Nanobody variants against an Actinomycetota SCP-2 sterol transfer family protein

Target sequence: MEKYPFLSPEWIERVRDIRQAYSVQSDTPSVDVAIRMNQIVTDVPFGDSEVKIYIDSSEGFIDIELGELEDAEITIRIDYETAKSIFVDLDFQVAMTAFMAGKIRVTGDFTKLIALQSAFSPESLSPNEIVAKIKDLTS

Starting nanobody: QLQLVESGGGLVQAGGSLRLSCTASGSVFVQGWFRQGPGKEREFVAYIQVSNGNTYYADSVKGRFTISRDNAKNTLYLQMNSLKSEDTAVYYCAALRLTESLTPVWGKGTRVTVSS

Computed backbone of the complex, before any changes:
Amino acid sequence: MEKYPFLSPEWIERVRDIRQAYSVQSDTPSVDVAIRMNQIVTDVPFGDSEVKIYIDSSEGFIDIELGELEDAEITIRIDYETAKSIFVDLDFQVAMTAFMAGKIRVTGDFTKLIALQSAFSPESLSPNEIVAKIKDLTS
Amino acid sequence: QLQLVESGGGLVQAGGSLRLSCTASGSVFVQGWFRQGPGKEREFVAYIQVSNGNTYYADSVKGRFTISRDNAKNTLYLQMNSLKSEDTAVYYCAALRLTESLTPVWGKGTRVTVSS
Repeated sequence: MEKYPFLSPEWIERVRDIRQAYSVQSDTPSVDVAIRMNQIVTDVPFGDSEVKIYIDSSEGFIDIELGELEDAEITIRIDYETAKSIFVDLDFQVAMTAFMAGKIRVTGDFTKLIALQSAFSPESLSPNEIVAKIKDLTS
Repeated sequence: QLQLVESGGGLVQAGGSLRLSCTASGSVFVQGWFRQGPGKEREFVAYIQVSNGNTYYADSVKGRFTISRDNAKNTLYLQMNSLKSEDTAVYYCAALRLTESLTPVWGKGTRVTVSS
């Protein structure tokens, strides 16, 4: 199985392919949380050492793309290895440690974090076929 | 501004139990426990998300420790059962303030000593 570095352009394209394949199987929106979020990932081991991505679920589907939203409700600044541990490995004990160490900075509408945590809890994500496929293609 | 006051530490025999408490003086987004053993780095123990009650545990304490919160009293608890000598540490209450940005806050700590 071929693997792609987390947040590389190839990884983004493969993740888009997975999301689009599952969207075709269902014409109804798959997410009940509307959020527009920017993430600034630092200390990236390739390219310009920083990657900007956004997550947009305001239309009922999750879009994850390179770039920034001008009107994002929340912005997260986080280093690459920490982001990988949380979002790929789903290691949520790392999240609290990282917050307490100042490795994650969150600004904007914190009420959206509450809604996201319910939608992306380990209980909700671990059996998710999309999450498993993303983890399997990530190096 | 935000204050975290711990209590409940002490000396206990291996296999015994203790219950730690931490009262927060204001609103918190997340509240939890870290510990620092002799000659070791401070390490994560457990936390709870205030709004939804979701809990998270370090692997070393799963099944032995239970974190819970009394929202009316703004007080966090850690029930520690089946204590081992490696649980000997200063236990720190930790919280993330609900402000314009998430800000970490630490308590002063309460000492737990597990004797063999």

The site is largely helical and hydrophobic. Binder V30, F34, F44 and Y47 surround target M96, while binder F34, A94, L96, P104 and W106 meet target M100. The binder's CDR3 loop reaches a target strand at V106 to G108. Numbering is sequential along each chain and follows no antibody scheme.

All structures and binding effects are computed, not measured. Each round edits the reference, the best design so far, which is initially the starting nanobody.

1. F29->Y/L102->P gives a predicted loss. In the reference, F29 lies against target L113, I114 and Q117, and L102 against target F99, V106 and F110. The variant cannot be placed reliably, but proline may distort the loop, and tyrosine adds a hydroxyl near nonpolar side chains.

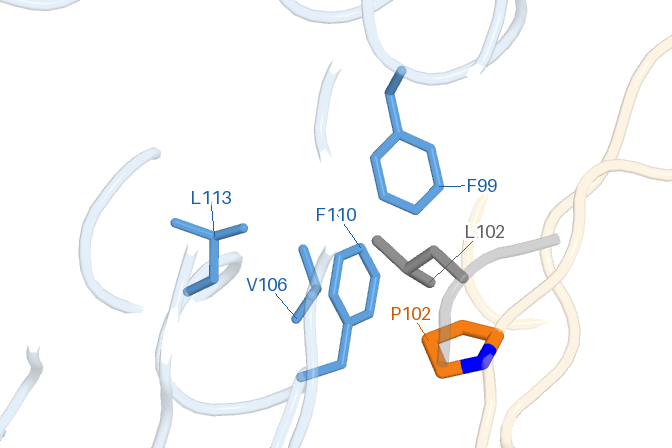
Binder L102->P with target F99, V106, F110 and L113; close-ups show the old side chain in gray, the new in orange and target residues in blue. The close-ups each come from a single predicted structure, whose polar contacts are dashed; the text follows the consensus of the predictions, so the two can differ.

2. F29->L/Y47->F/L102->F is disfavored by the calculation. Phenylalanine lacks the hydroxyl with which Y47 can hydrogen-bond to the backbone of target F92, and the other edits reshape two hydrophobic contacts. With the new geometry uncertain, any of the three could be responsible.

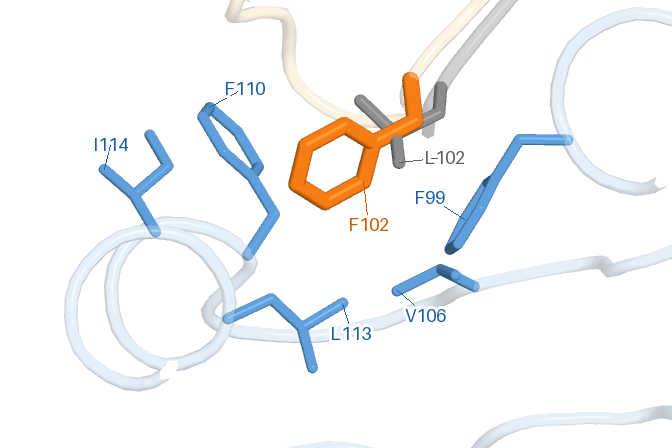
Binder L102->F with target F99, V106, F110, L113 and I114.

3. F29->Y/S101->D is predicted to bind more weakly. Tyrosine again replaces the phenylalanine beside target L113 and I114, while aspartate adds charge where S101 skims target V106, T107 and F110. Added polarity may be costly, although no dependable structure confirms this.

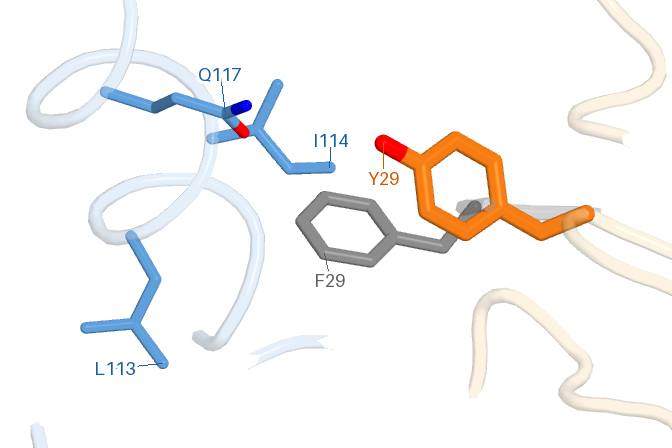
Binder F29->Y with target L113, I114 and Q117.

4. Q49->H/L102->W produces a large predicted loss. Reference Q49 rests on target Q117, and L102 occupies the patch around target F99. The new contacts are unresolved, but tryptophan may be too bulky for that patch.

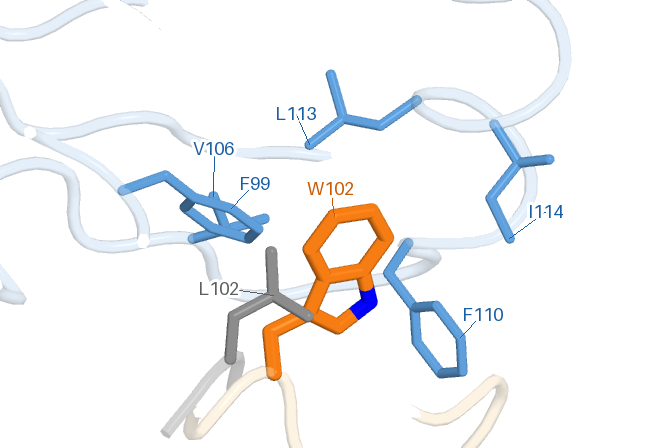
Binder L102->W with target F99, V106, F110, L113 and I114.

5. With V30->L/Y56->P, predicted affinity is lower. V30 contacts target M96, and Y56 covers target F92 and P122. Leucine lengthens the first side chain, while proline removes an aromatic ring and constrains the backbone. Either could spoil the fit, and the variant's placement is uncertain.

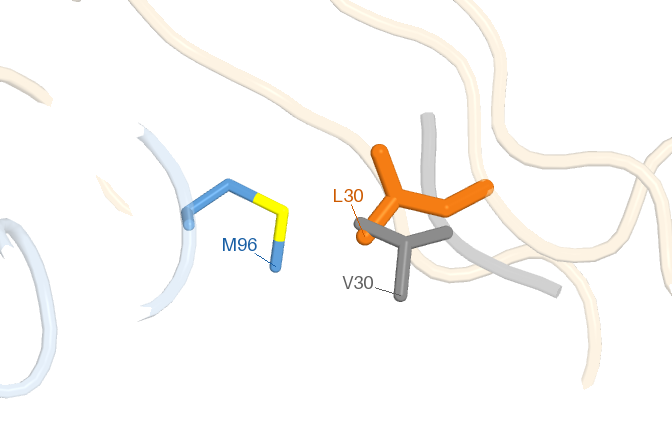
Binder V30->L with target M96.

6. Y47->V/V105->M is expected to be a weaker binder. Y47 bonds to target F92 and leans on target M96, whereas V105 only grazes target M100. Losing the tyrosine therefore seems the likelier cause, though no trustworthy complex emerges.

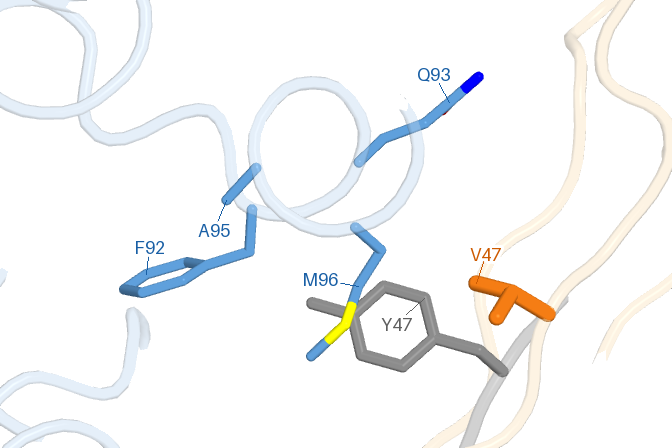
Binder Y47->V with target F92, Q93, A95 and M96.

7. The calculation disfavors F29->I/Q49->S/N54->Y. Both F29 and Q49 meet target Q117 and both become smaller, while N54, marginally touching target S121, grows. Coverage of the helix may suffer, but the resulting arrangement is unclear.

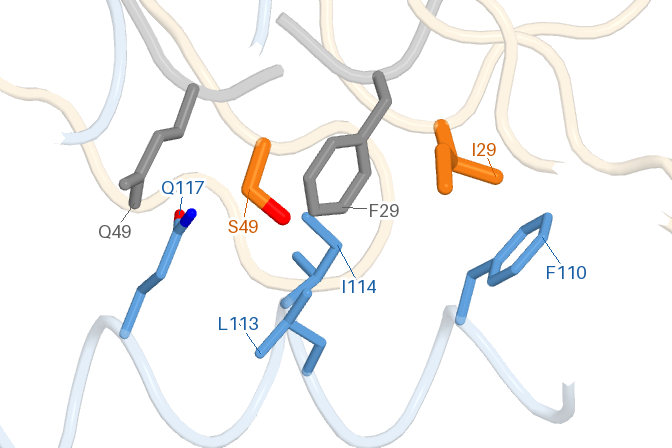
Binder F29->I/Q49->S with target F110, L113, I114 and Q117.

8. F29->D/S51->Y/E100->K is predicted to bind much more weakly. Aspartate puts a charge where F29 meets hydrophobic target L113 and I114, and tyrosine adds bulk where S51 meets that same I114. Lysine reverses a charge near the target strand. Each is a plausible cost, but the variant has no well-defined binding mode.

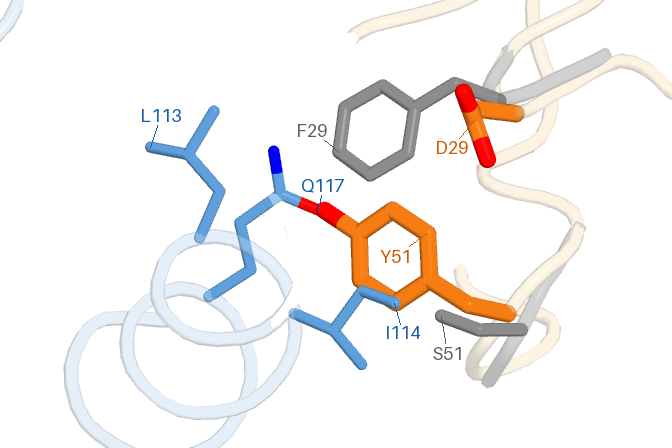
Binder F29->D/S51->Y, laid onto the earlier design's pose, with target L113, I114 and Q117.

9. A94->L/S101->Y is strongly disfavored by the calculation. A94 sits directly against target M100, and S101 lies at the edge of the target strand. Enlarging these small residues may crowd the interface, although the modelled complex is too uncertain to show it.

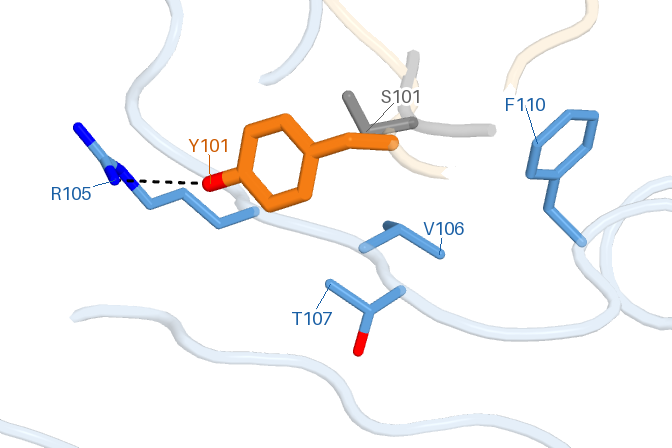
Binder S101->Y with target R105, V106, T107 and F110.

10. For Y47->M/Y56->F/A94->M, predicted affinity is far lower. Both tyrosines contacting target F92 are replaced, and the alanine against target M100 again grows. No reliable new contacts are available, but the parallel with round 9 suggests limited room at binder position 94. The starting nanobody remains the reference.

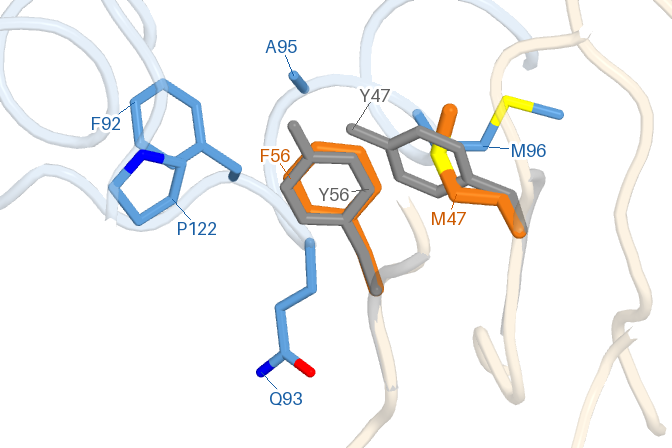
Binder Y47->M/Y56->F, laid onto the earlier design's pose, with target F92, Q93, A95, M96 and P122.

11. T99->S/E100->P/P104->G gives a predicted gain and becomes the reference. S99 loses threonine's faint contact with target F110, while P100 still brushes that ring but no longer the strand. G104 retains little of proline's contact with target M100, and binder L96 also stops pressing against that methionine. These reduced contacts do not explain the gain; moving a proline and adding a glycine may let the loop settle more comfortably.

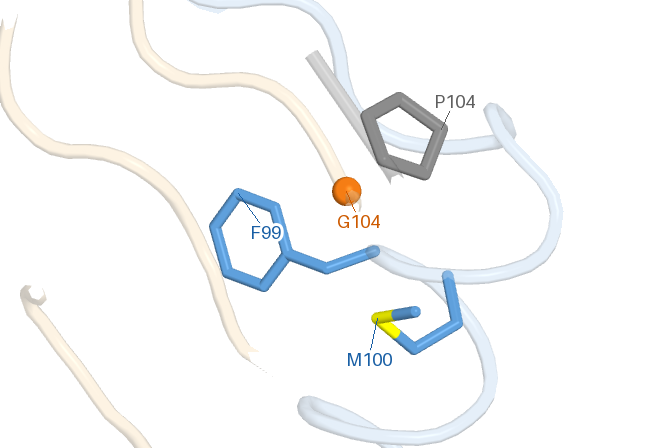
Binder P104->G with target F99 and M100.

12. Q49->R/S51->G is expected to be a much weaker binder and is not retained. R49 keeps contact with target Q117 and adds hydrogen bonds to target S118 and the I114 backbone. Glycine loses the bonds that S51 makes to target Q117 and S118 in the current reference, and binder F44 leaves target M96. Arginine's bonds may not repay the cost of accommodating a long, charged side chain.

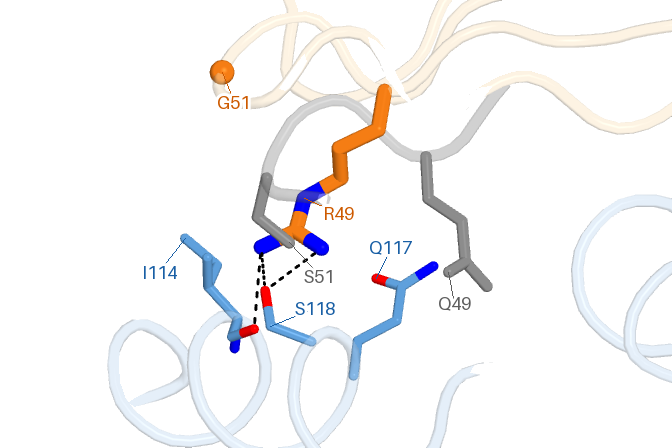
Binder Q49->R/S51->G with target I114, Q117 and S118.

13. S51->G/P100->E is predicted to bind more tightly and is carried forward as the reference. G51 again gives up serine's hydrogen bonds, and F29 leaves target I114 but gains a backbone hydrogen bond with target Q117. The restored E100 pairs backbone to backbone with target G108, as L102 now does with target V106. Glutamate has the backbone NH that proline lacks, which may help this pairing. It is not sufficient alone, since the starting nanobody has E100 without these bonds, and neither edit is isolated.

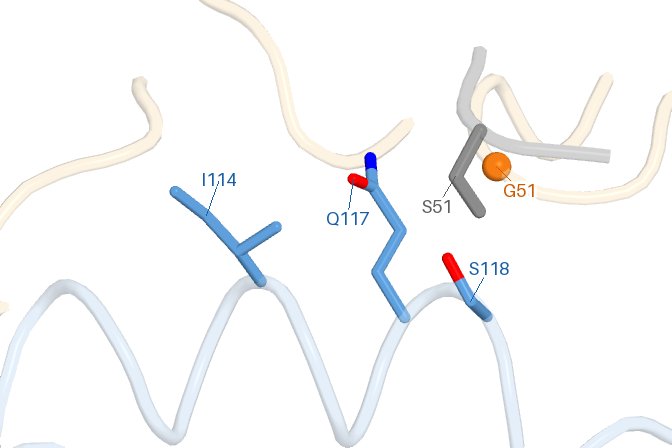
Binder S51->G with target I114, Q117 and S118.

14. G51->Y/L102->V/G104->H brings a large predicted loss. The binder shifts, with Y51 contacting target I114 and bonding to target Q117, and H104 meeting target G102. V102 touches target F99 and F110 instead of V106 and L113, losing its backbone bond to the strand. Binder F29 leaves target Q117, and F34 leaves target M96. Bulk replacing the two glycines may displace the binder.

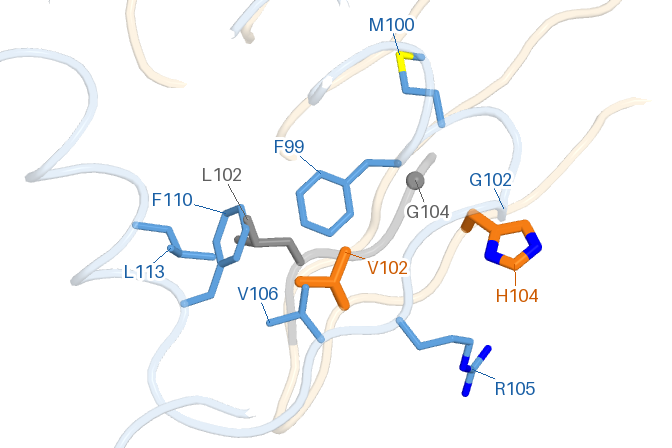
Binder L102->V/G104->H with target F99, M100, G102, R105, V106, F110 and L113.

15. With G51->L/N54->D, predicted affinity is much lower. Both positions previously make only glancing contacts; now L51 meets target I114 and D54 bonds to target S118. Despite further additions, including a bond from binder Q49 to target Q117, F29 loses its hold on that glutamine and Y47 leaves target Q93. As in round 14, a large residue at binder position 51 may unseat F29.

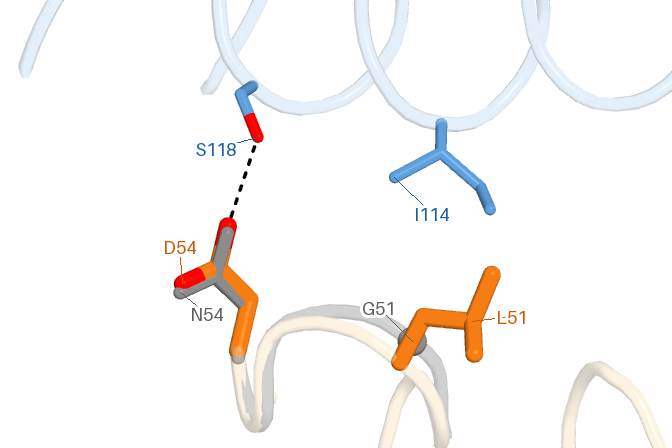
Binder G51->L/N54->D with target I114 and S118, the old binder laid onto the new pose.

16. S99->W/L102->M is disfavored by the calculation. W99, like serine, stays peripheral near target F110. M102 preserves the backbone bond to target V106 and trades target L113 for F99. Binder F29 and N54 gain contact with target I114 and P122, respectively, but E100 loses its bond to target G108, which may outweigh those additions.

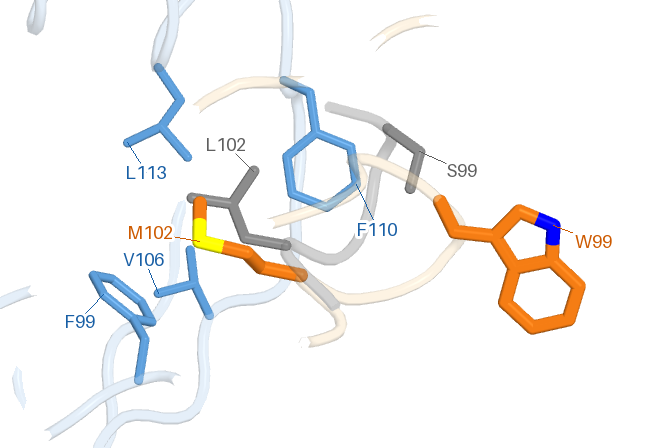
Binder S99->W/L102->M with target F99, V106, F110 and L113.

The best design is the round 13 variant, which differs from the start by S51->G/T99->S/P104->G. Its predicted affinity is far higher than the starting nanobody's, and its interface is modelled with moderate confidence.

Final nanobody: QLQLVESGGGLVQAGGSLRLSCTASGSVFVQGWFRQGPGKEREFVAYIQVGNGNTYYADSVKGRFTISRDNAKNTLYLQMNSLKSEDTAVYYCAALRLSESLTGVWGKGTRVTVSS

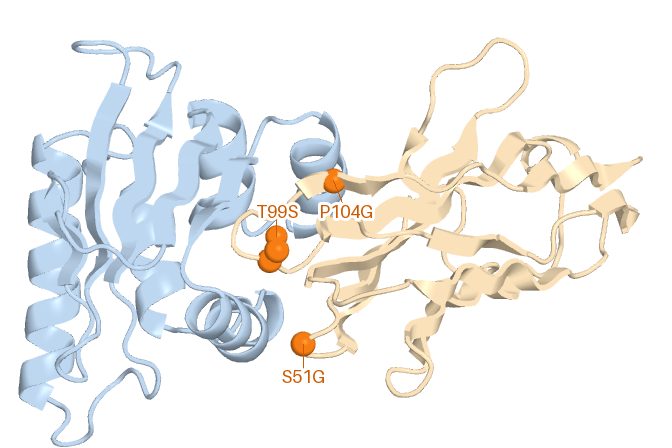
The final complex, with the target pale blue, the binder pale orange and side chains that differ from the start as orange spheres.

The predictions favor a binder that surrounds target M96 and M100 with nonpolar and aromatic side chains, here V30, F34, F44, Y47, A94 and W106. Binder Y47 and Y56 cover target F92, F29 holds target Q117, and leucines 96, 98 and 102 cover the hydrophobic surface beside the strand. Binder E100 and L102 pair with that strand through their backbones, in a design with small residues at 51, 99 and 104.

Because every round combines edits, the cautions are inferences. The calculations argue against bulk at binder positions 51 and 94, against replacing F29, Y47, Q49, Y56 or L102, and against adding side-chain contacts at the expense of backbone hydrogen bonds.